A leucine flanked by a glutamate and an alanine sits in a loop of the target, the cobalamin (vitamin B12) biosynthesis protein CbiX from Thiotrichales. An 81-residue helical minibinder is modelled against this loop and the helices nearby.

Target sequence: MQALLIIAHGSRRPESNDEIRALARKVAAQSGDTYSHVSSAFLELAEPSIPNGIQQCINQGATSVTIMPFFLSAGRHVVNDVPELVREKQREHPNIQIRMAPYLGVSSLMPELILQSATTACNCTGADCTYPACLTG

Starting binder: SAMDELYRDIESVRQMIRDFKENADGMSMEEREEAIRRIRKALRKVFEKYEKKLPGSKEFKDLFLNLYDQIEELDERFLGQ

Backbone model:
């Protein structure tokens, strides 16, 4: 059973963390047979923490966990802290394959994604604004 | 109880912060960065330990956030960040 764990920094705003959780659900729905479990975890400020997020994948029967760092750029904490947490968890479970993907911001698809997303820009002060913060309050 | 354990673990992190503040003037910038990193790691371990034991606990979250903010102040005060 292969699990995908999307990790983010975590935020004091619950809405921000819920966006990551919703993204994981959307990825799960589109994953087909590639990943039988897709979930999320957070470096700071939100549940589950990264070690406990990995543990939950293992408890559900994962023999492989792929970590997807949901970051647009690699800050100092992401470069040092995330690998350390993953390595510690790998040592606890030597029979589980725990692998880390490159962070999202280095994807070769990122330029295309930026250009496509930009086509949906709106005037933030206009009546037809589609910016999520304006729609949800 | 889980709350009694939490208070002991929180006090341990508080002591690390106090010890750092007391000794920081004699540290190099690299030593300060490493010491603050260790304190942040200790607080992260507290979060890991209690997020499942005290789900939804306001008191846990308030204690955690208070220490999180104190550690951020260490960055500003002693590292100029």
């Amino acid at each position: 059973m292969q699990a995908l764990l999307i990790i983010a920094h975590g935020s004091r705003r619950p809405e921000s963390n819920d966006e990551i959780r919703a993204l994981a659900r959307k990825v799960a729905a589109q994953s087909g047979d590639t990943y039988s479990h897709v979930s999320s975890a957070f470096l700071e400020l939100a549940e589950p923490s990264i070690p406990n997020g990995i543990q939950q994948c293992i408890n559900q029967g994962a023999t492989s966990v792929t970590i997807m760092p949901f970051f647009l750029s690699a800050g100092r904490h992401v470069v040092n802290d995330v690998p350390e947490l993953v390595r510690e968890k790998q040592r606890e479970h030597p029979n589980i394959q725990i692998r880390m993907a490159p962070y999202l911001g280095v994807s070769s698809l990122m330029p295309e994604l930026i250009l496509q997303s930009a086509t949906t820009a709106c005037n933030c002060t206009g009546a037809d604004c589609t910016y999520p913060a304006c729609l949800t309050g | 109880s889980a709350m009694d354990e939490l208070y002991r673990d929180i006090e341990s992190v508080r002591q690390m912060i106090r010890d750092f503040k007391e000794n920081a003037d004699g540290m190099s910038m690299e030593e300060r960065e490493e010491a603050i990193r260790r304190i942040r790691k200790a607080l992260r371990k507290v979060f890991e330990k209690y997020e499942k034991k005290l789900p939804g606990s306001k008191e846990f979250k308030d204690l955690f956030l208070n220490l999180y903010d104190q550690i951020e102040e260490l960055d500003e005060r002693f590292l100029g960040q």

Every structure and effect on binding here is a computed estimate, plausible perhaps, but never measured.

The binder's second helix meets the target's L43 to S49 loop, along with P51, N52 and an acidic patch of D81, E84 and E88. Its third helix reaches target R12, E44 and L45. Changes are always in the binder, and each variant is compared with the reference, the best design so far, beginning with the starting binder.

Binder E51, in the second helix, rests against target E47, P48 and N52 and hydrogen-bonds to S49 and N52. Would you say E51H pushes affinity up or down?

Far down, in the prediction. No reliable bound arrangement emerges, so there are no new contacts to read. A histidine ring probably cannot reproduce the hydrogen bonds that glutamate makes.

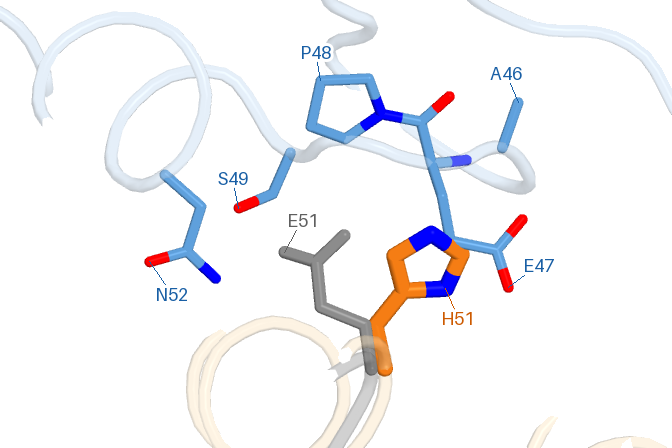
E51H overlaid on the reference pose near target E47, S49 and N52, with the old side chain gray, the new one orange and target residues blue. In every panel, a dashed line is a polar contact in that particular model; the description keeps to bonds found in a majority of the models.

Binder R37, earlier in that helix, has no lasting contact in the reference. Does R37E strengthen binding?

No, predicted binding stays about the same. The glutamate lies near the like charge of target D81, and binder K41 loses its salt bridge to target E88, but this edge of the interface seems to tolerate both. The reference stands.

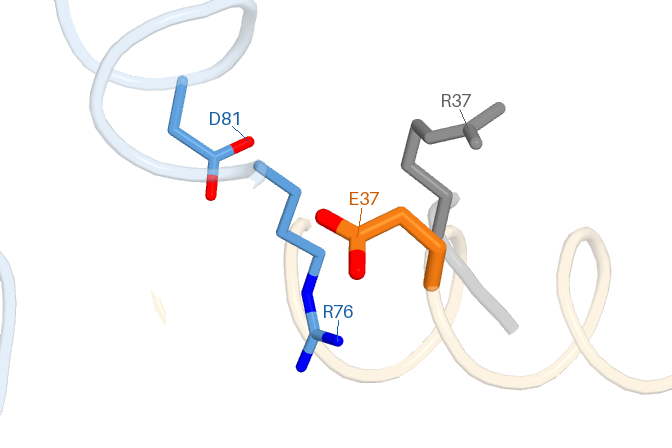
R37E beside target R76 and D81.

Neither binder I39, in the second helix, nor D75, in the third, touches the target consistently. Does I39M+D75E undermine what the reference does well?

No, it is predicted to keep pace, and is not carried forward. Binder M39 makes no steady contact and E75 only grazes target H77. Binder Y68 gains a hydrogen bond to target E44, with no evident benefit.

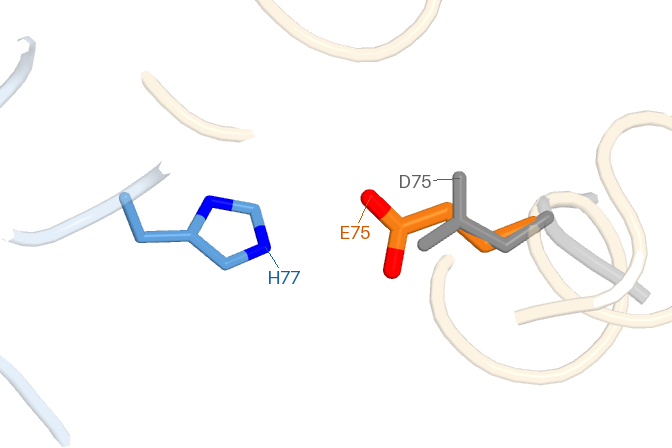
D75E beside target H77.

Binder K41 forms salt bridges with target E84 and E88, while Y68, in the binder's third helix, lies against target E44 and L45. Does K41Q+Y68Q favour binding or disfavour it?

It strongly disfavours predicted binding, and the binder cannot be placed with confidence. Losing a positive charge and an aromatic ring may loosen both helices, though either change could be chiefly responsible.

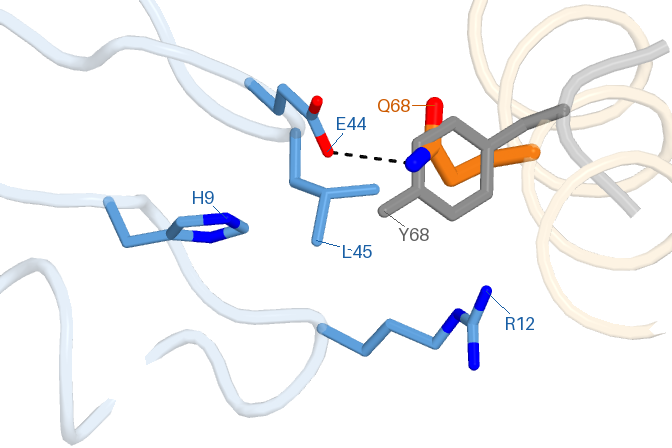
Y68Q among target H9, R12, E44 and L45.

Binder F47, in the second helix, covers target A46, E47 and S49, and binder Y68 covers target E44 and L45. Would you rate F47E+Y68L as positive, negative or null for affinity?

Strongly negative, the prediction says, with no trustworthy complex. Two rings leave the loop and an acid arrives near target E47. Poorer packing and repulsion are both plausible, but the changes cannot be judged separately.

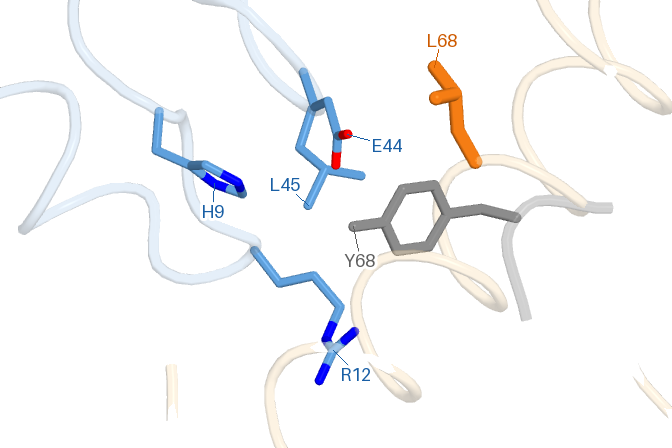
Y68L among target H9, R12, E44 and L45.

In the second helix, binder E48 leans on target P51 and has a backbone hydrogen bond with target N52, which binder K52 only brushes. Is E48S+K52V expected to enhance or reduce affinity?

It is expected to enhance it, and both changes enter the reference. Binder S48 keeps the backbone bond and adds a hydrogen bond to target S49, while V52 remains marginal. Binder E51 now sits near the like charge of target E47. A small hydroxyl side chain may suit this spot, although the gain belongs to the pair.

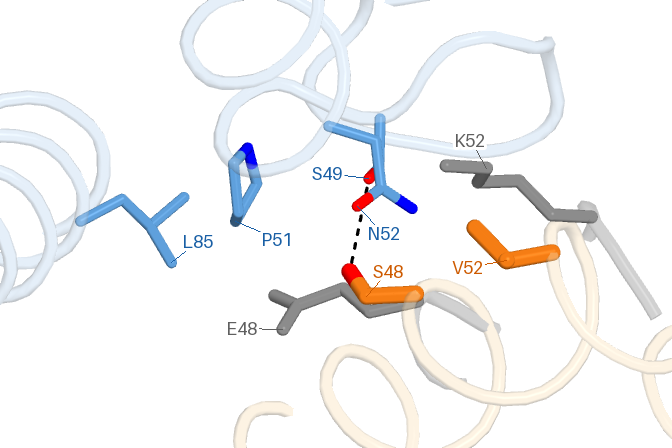
E48S+K52V near target S49, P51, N52 and L85.

Binder E51 still hydrogen-bonds to target S49 and N52, with the acidic target E47 close by. Does E51R push affinity up or down?

Sharply down, by the prediction, which finds no convincing placement. A positive charge could in principle complement target E47, but arginine is longer and cannot accept hydrogen bonds as glutamate does, which probably matters more.

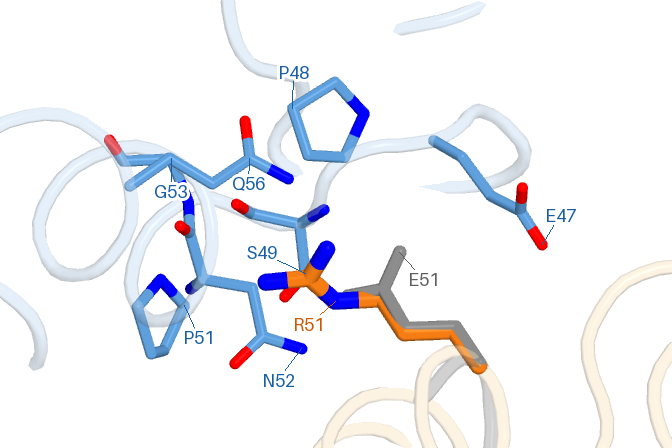
E51R overlaid on the reference pose near target E47, S49 and N52.

Binder D69, in the third helix, forms a salt bridge with target R12, while binder E51 holds target S49 and N52. Does E51N+D69S strengthen binding?

No, predicted binding gets much weaker, and the binder's position becomes uncertain. Two carboxylates give way to shorter, neutral groups, presumably weakening separate polar attachments. This variant alone cannot divide the blame.

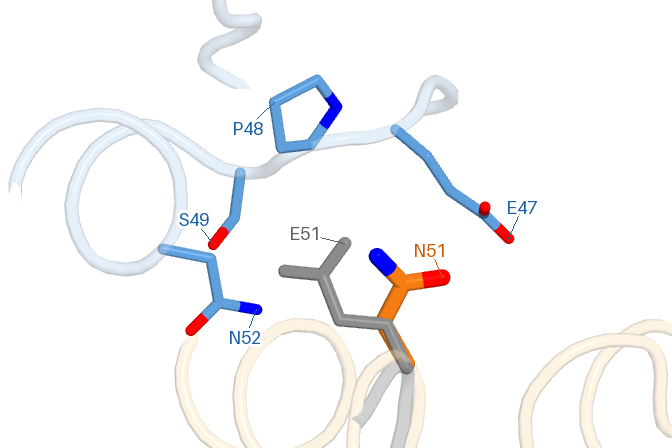
E51N near target E47, P48, S49 and N52.

Binder F64, in the third helix, presses against target L45. Does F64Y undermine what the reference already does well?

No, it builds on it, improving predicted binding and becoming the reference. The ring stays against target L45, and the added hydroxyl hydrogen-bonds to that residue's backbone. Binder Y68 also gains a hydrogen bond to target E44. Tyrosine seems to add a polar anchor without giving up any packing.

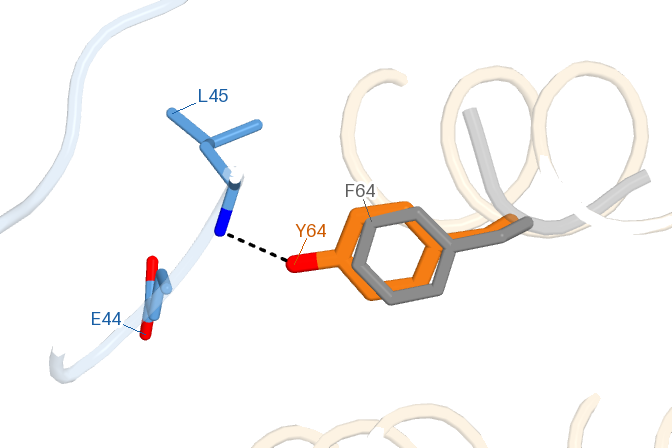
F64Y beside target E44 and L45.

In this reference, binder R37 forms salt bridges with target D81 and E84, and binder Y64 both packs and hydrogen-bonds with target L45. Does R37V+Y64W favour binding or disfavour it?

It disfavours binding, as modelled. Valine has no steady contact, and tryptophan keeps the packing but lacks the backbone bond. The bond from binder Y68 to target E44 also goes. Lost polar contacts at either changed position could explain the decline.

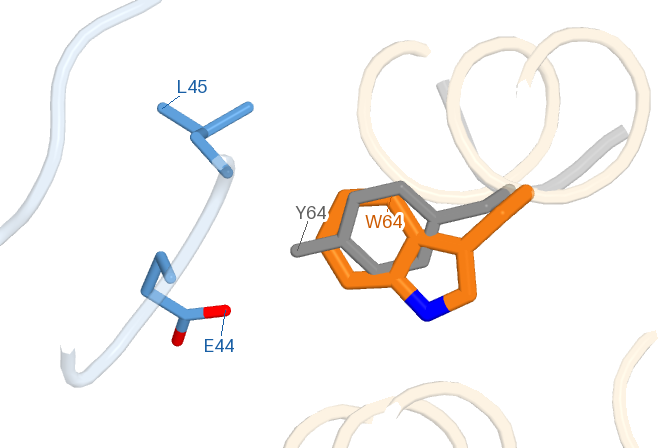
Y64W beside target E44 and L45.

Binder E51 lies along target E47, P48, S49 and N52, hydrogen-bonding to the last two. Is E51D positive, negative or null for affinity?

Negative, and by a wide predicted margin. Aspartate keeps the bonds to target S49 but loses P48 and N52. Elsewhere some packing is gained, but binder R37 loses its salt bridges and binder S48 its bond to target S49. With charge unchanged, the likely cause is a side chain one carbon too short.

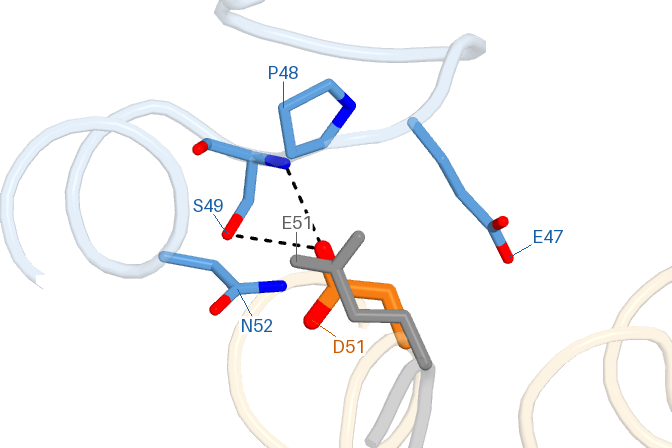
E51D near target E47, P48, S49 and N52.

Binder F47 now spreads across target L45, A46, E47 and S49. Should we expect F47H to enhance or reduce affinity?

It is expected to reduce it. Histidine retains only the contact with target L45. Its smaller, more polar ring apparently covers the loop less well than phenylalanine does.

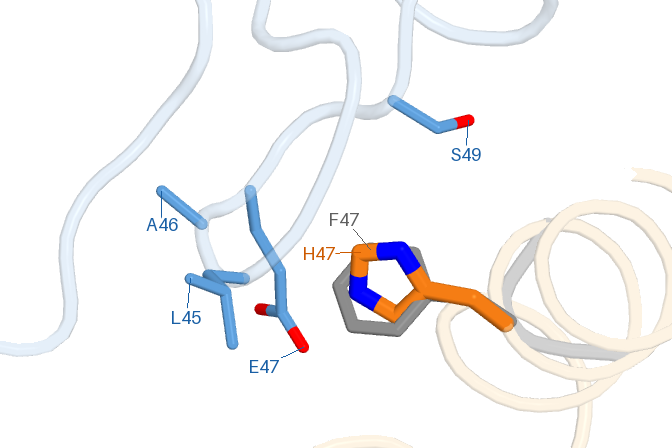
F47H against target L45, A46, E47 and S49.

Binder R40, in the second helix, only skims target E44, whereas binder E51 bonds to target S49 and N52. Which way do you think R40N+E51T moves affinity?

Down, in the prediction. Binder N40 stays peripheral, and T51 touches target E47 and bonds to N52 but loses S49. That loss is a plausible cause, though the pair prevents a firm assignment. A new salt bridge from binder E72 to target R12 may soften the fall.

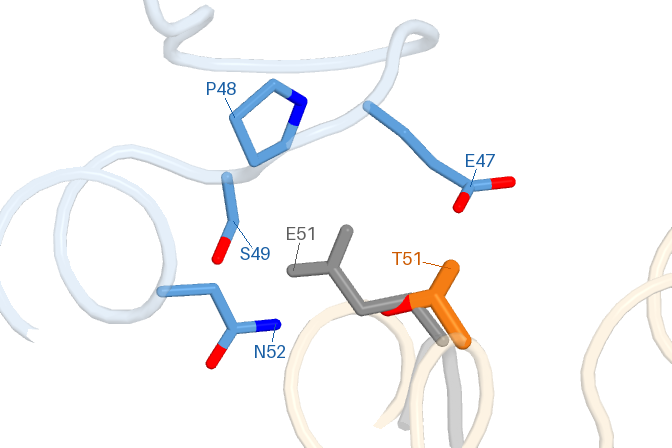
E51T near target E47, P48, S49 and N52.

The carboxylate of binder E51 engages both the backbone and side chain of target S49, as well as N52. Does E51K strengthen binding?

No, computed binding is far weaker, with no dependable bound structure. Like arginine, lysine has a side chain that donates hydrogen bonds where the target seems to need an acceptor.

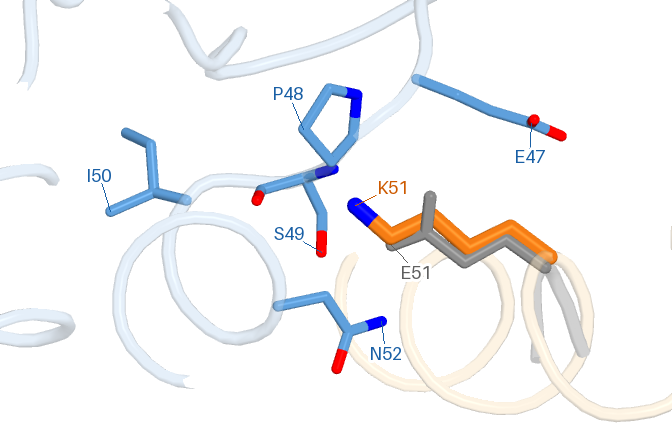
E51K overlaid on the reference pose near target E47, S49 and N52.

Binder M16, in the first helix, makes no regular contact, while binder Y68 rests on target E44 and L45 and hydrogen-bonds to E44. Does M16Q+Y68F undermine the reference?

No, it keeps pace in the prediction, and the reference is retained. Binder Q16 remains uninvolved, and F68 preserves the packing without the hydrogen bond. This suggests that the ring matters more here than the hydroxyl.

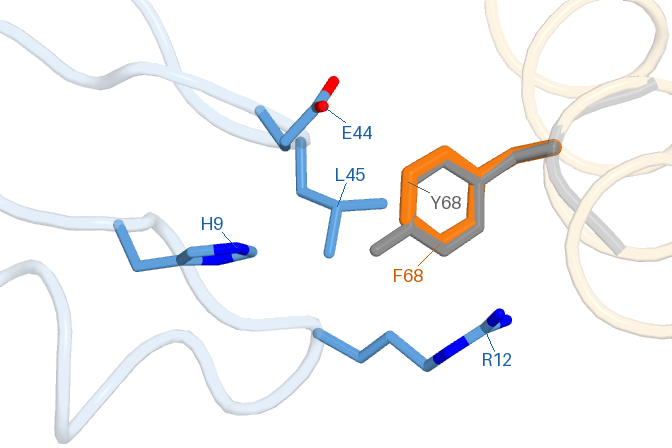
Y68F among target H9, R12, E44 and L45.

Binder S48 hydrogen-bonds to target S49 and has a backbone bond with target N52. Does S48L favour binding or disfavour it?

It heavily disfavours modelled binding. Leucine settles against target P51, and both bonds vanish. Binder E51 loses contact with target P48, while binder R37 loses its salt bridges and approaches the positive target R76. The extra bulk may displace the whole second helix.

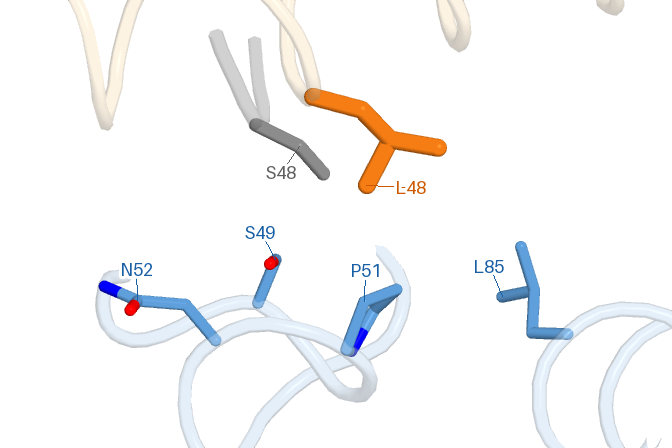
S48L near target S49, P51, N52 and L85.

Binder Y64 and Y68 both lie against target L45, hydrogen-bonding to its backbone and to target E44, respectively. How would you rate Y64N+Y68V for affinity: positive, negative or null?

Very negative, according to the prediction. Binder N64 hardly reaches target L45, and V68 touches only that leucine. Binder L65 and E72 pick up contacts with target R12, but these apparently cannot replace two aromatic rings.

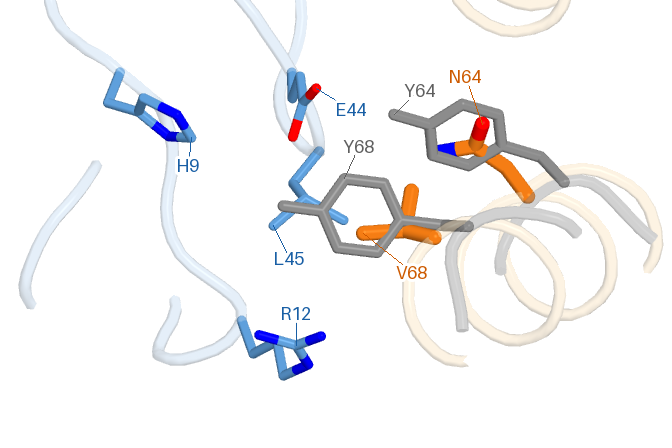
Y64N+Y68V among target H9, R12, E44 and L45.

Binder E51 spans target E47, P48, S49 and N52. Is E51N alone, with binder D69 left in place, expected to enhance or reduce affinity?

It is expected to reduce it greatly. Asparagine touches only target E47 and makes none of the hydrogen bonds. Binder F47 also loses target E47, and binder Y68 its bond to target E44. Short reach and a missing carboxylate probably explain the drop, which does not require D69S.

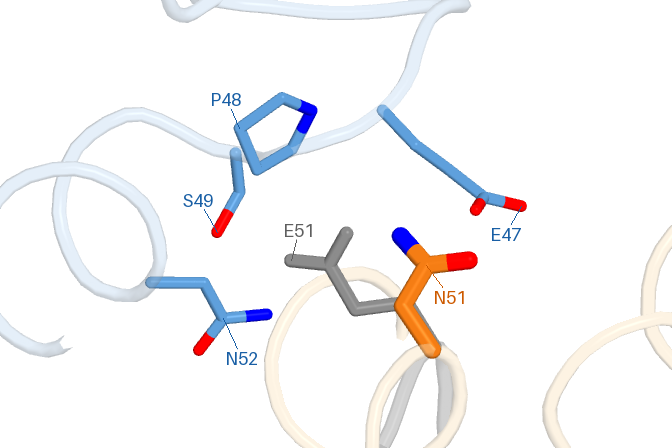
E51N beside target E47, P48, S49 and N52.

The best design overall carries E48S+K52V+F64Y. Its predicted binding is far better than that of the starting binder, and its interface is modelled with confidence.

Final binder: SAMDELYRDIESVRQMIRDFKENADGMSMEEREEAIRRIRKALRKVFSKYEVKLPGSKEFKDLYLNLYDQIEELDERFLGQ

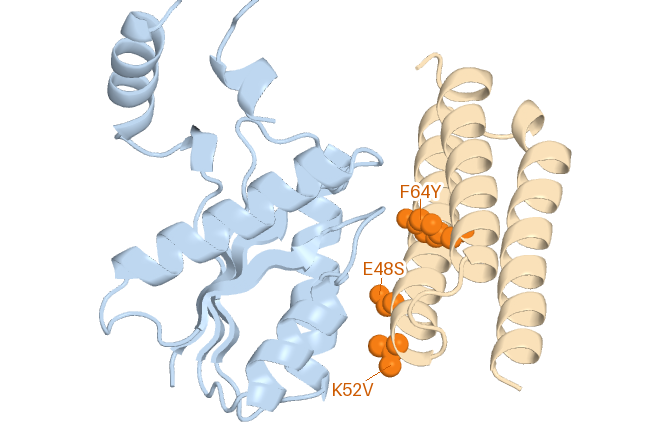
The final complex, with the target pale blue, the binder pale orange and the side chains changed by E48S+K52V+F64Y as orange spheres.

The predictions favour a binder that combines hydrogen bonds to target S49 and N52 with aromatic cover around target L45. Binder position 51 calls for glutamate, despite the acid nearby, since every variant with a shorter, neutral or positive replacement fares worse. At binder position 48 they favour a small polar serine, introduced together with V52, and argue against bulky leucine.

Over the loop, the preferred binder residues are phenylalanine at 47, tyrosine at 64, whose hydroxyl reaches the target backbone, and either tyrosine or phenylalanine at 68. Around them, binder R37, K41, R44 and K61 pair with target acids, and binder D69 with target R12, though the individual worth of these salt bridges is less certain. Above all, the predictions favour leaving the length and charge of binder E51 intact, keeping position 48 uncrowded, and avoiding smaller side chains in place of the three rings.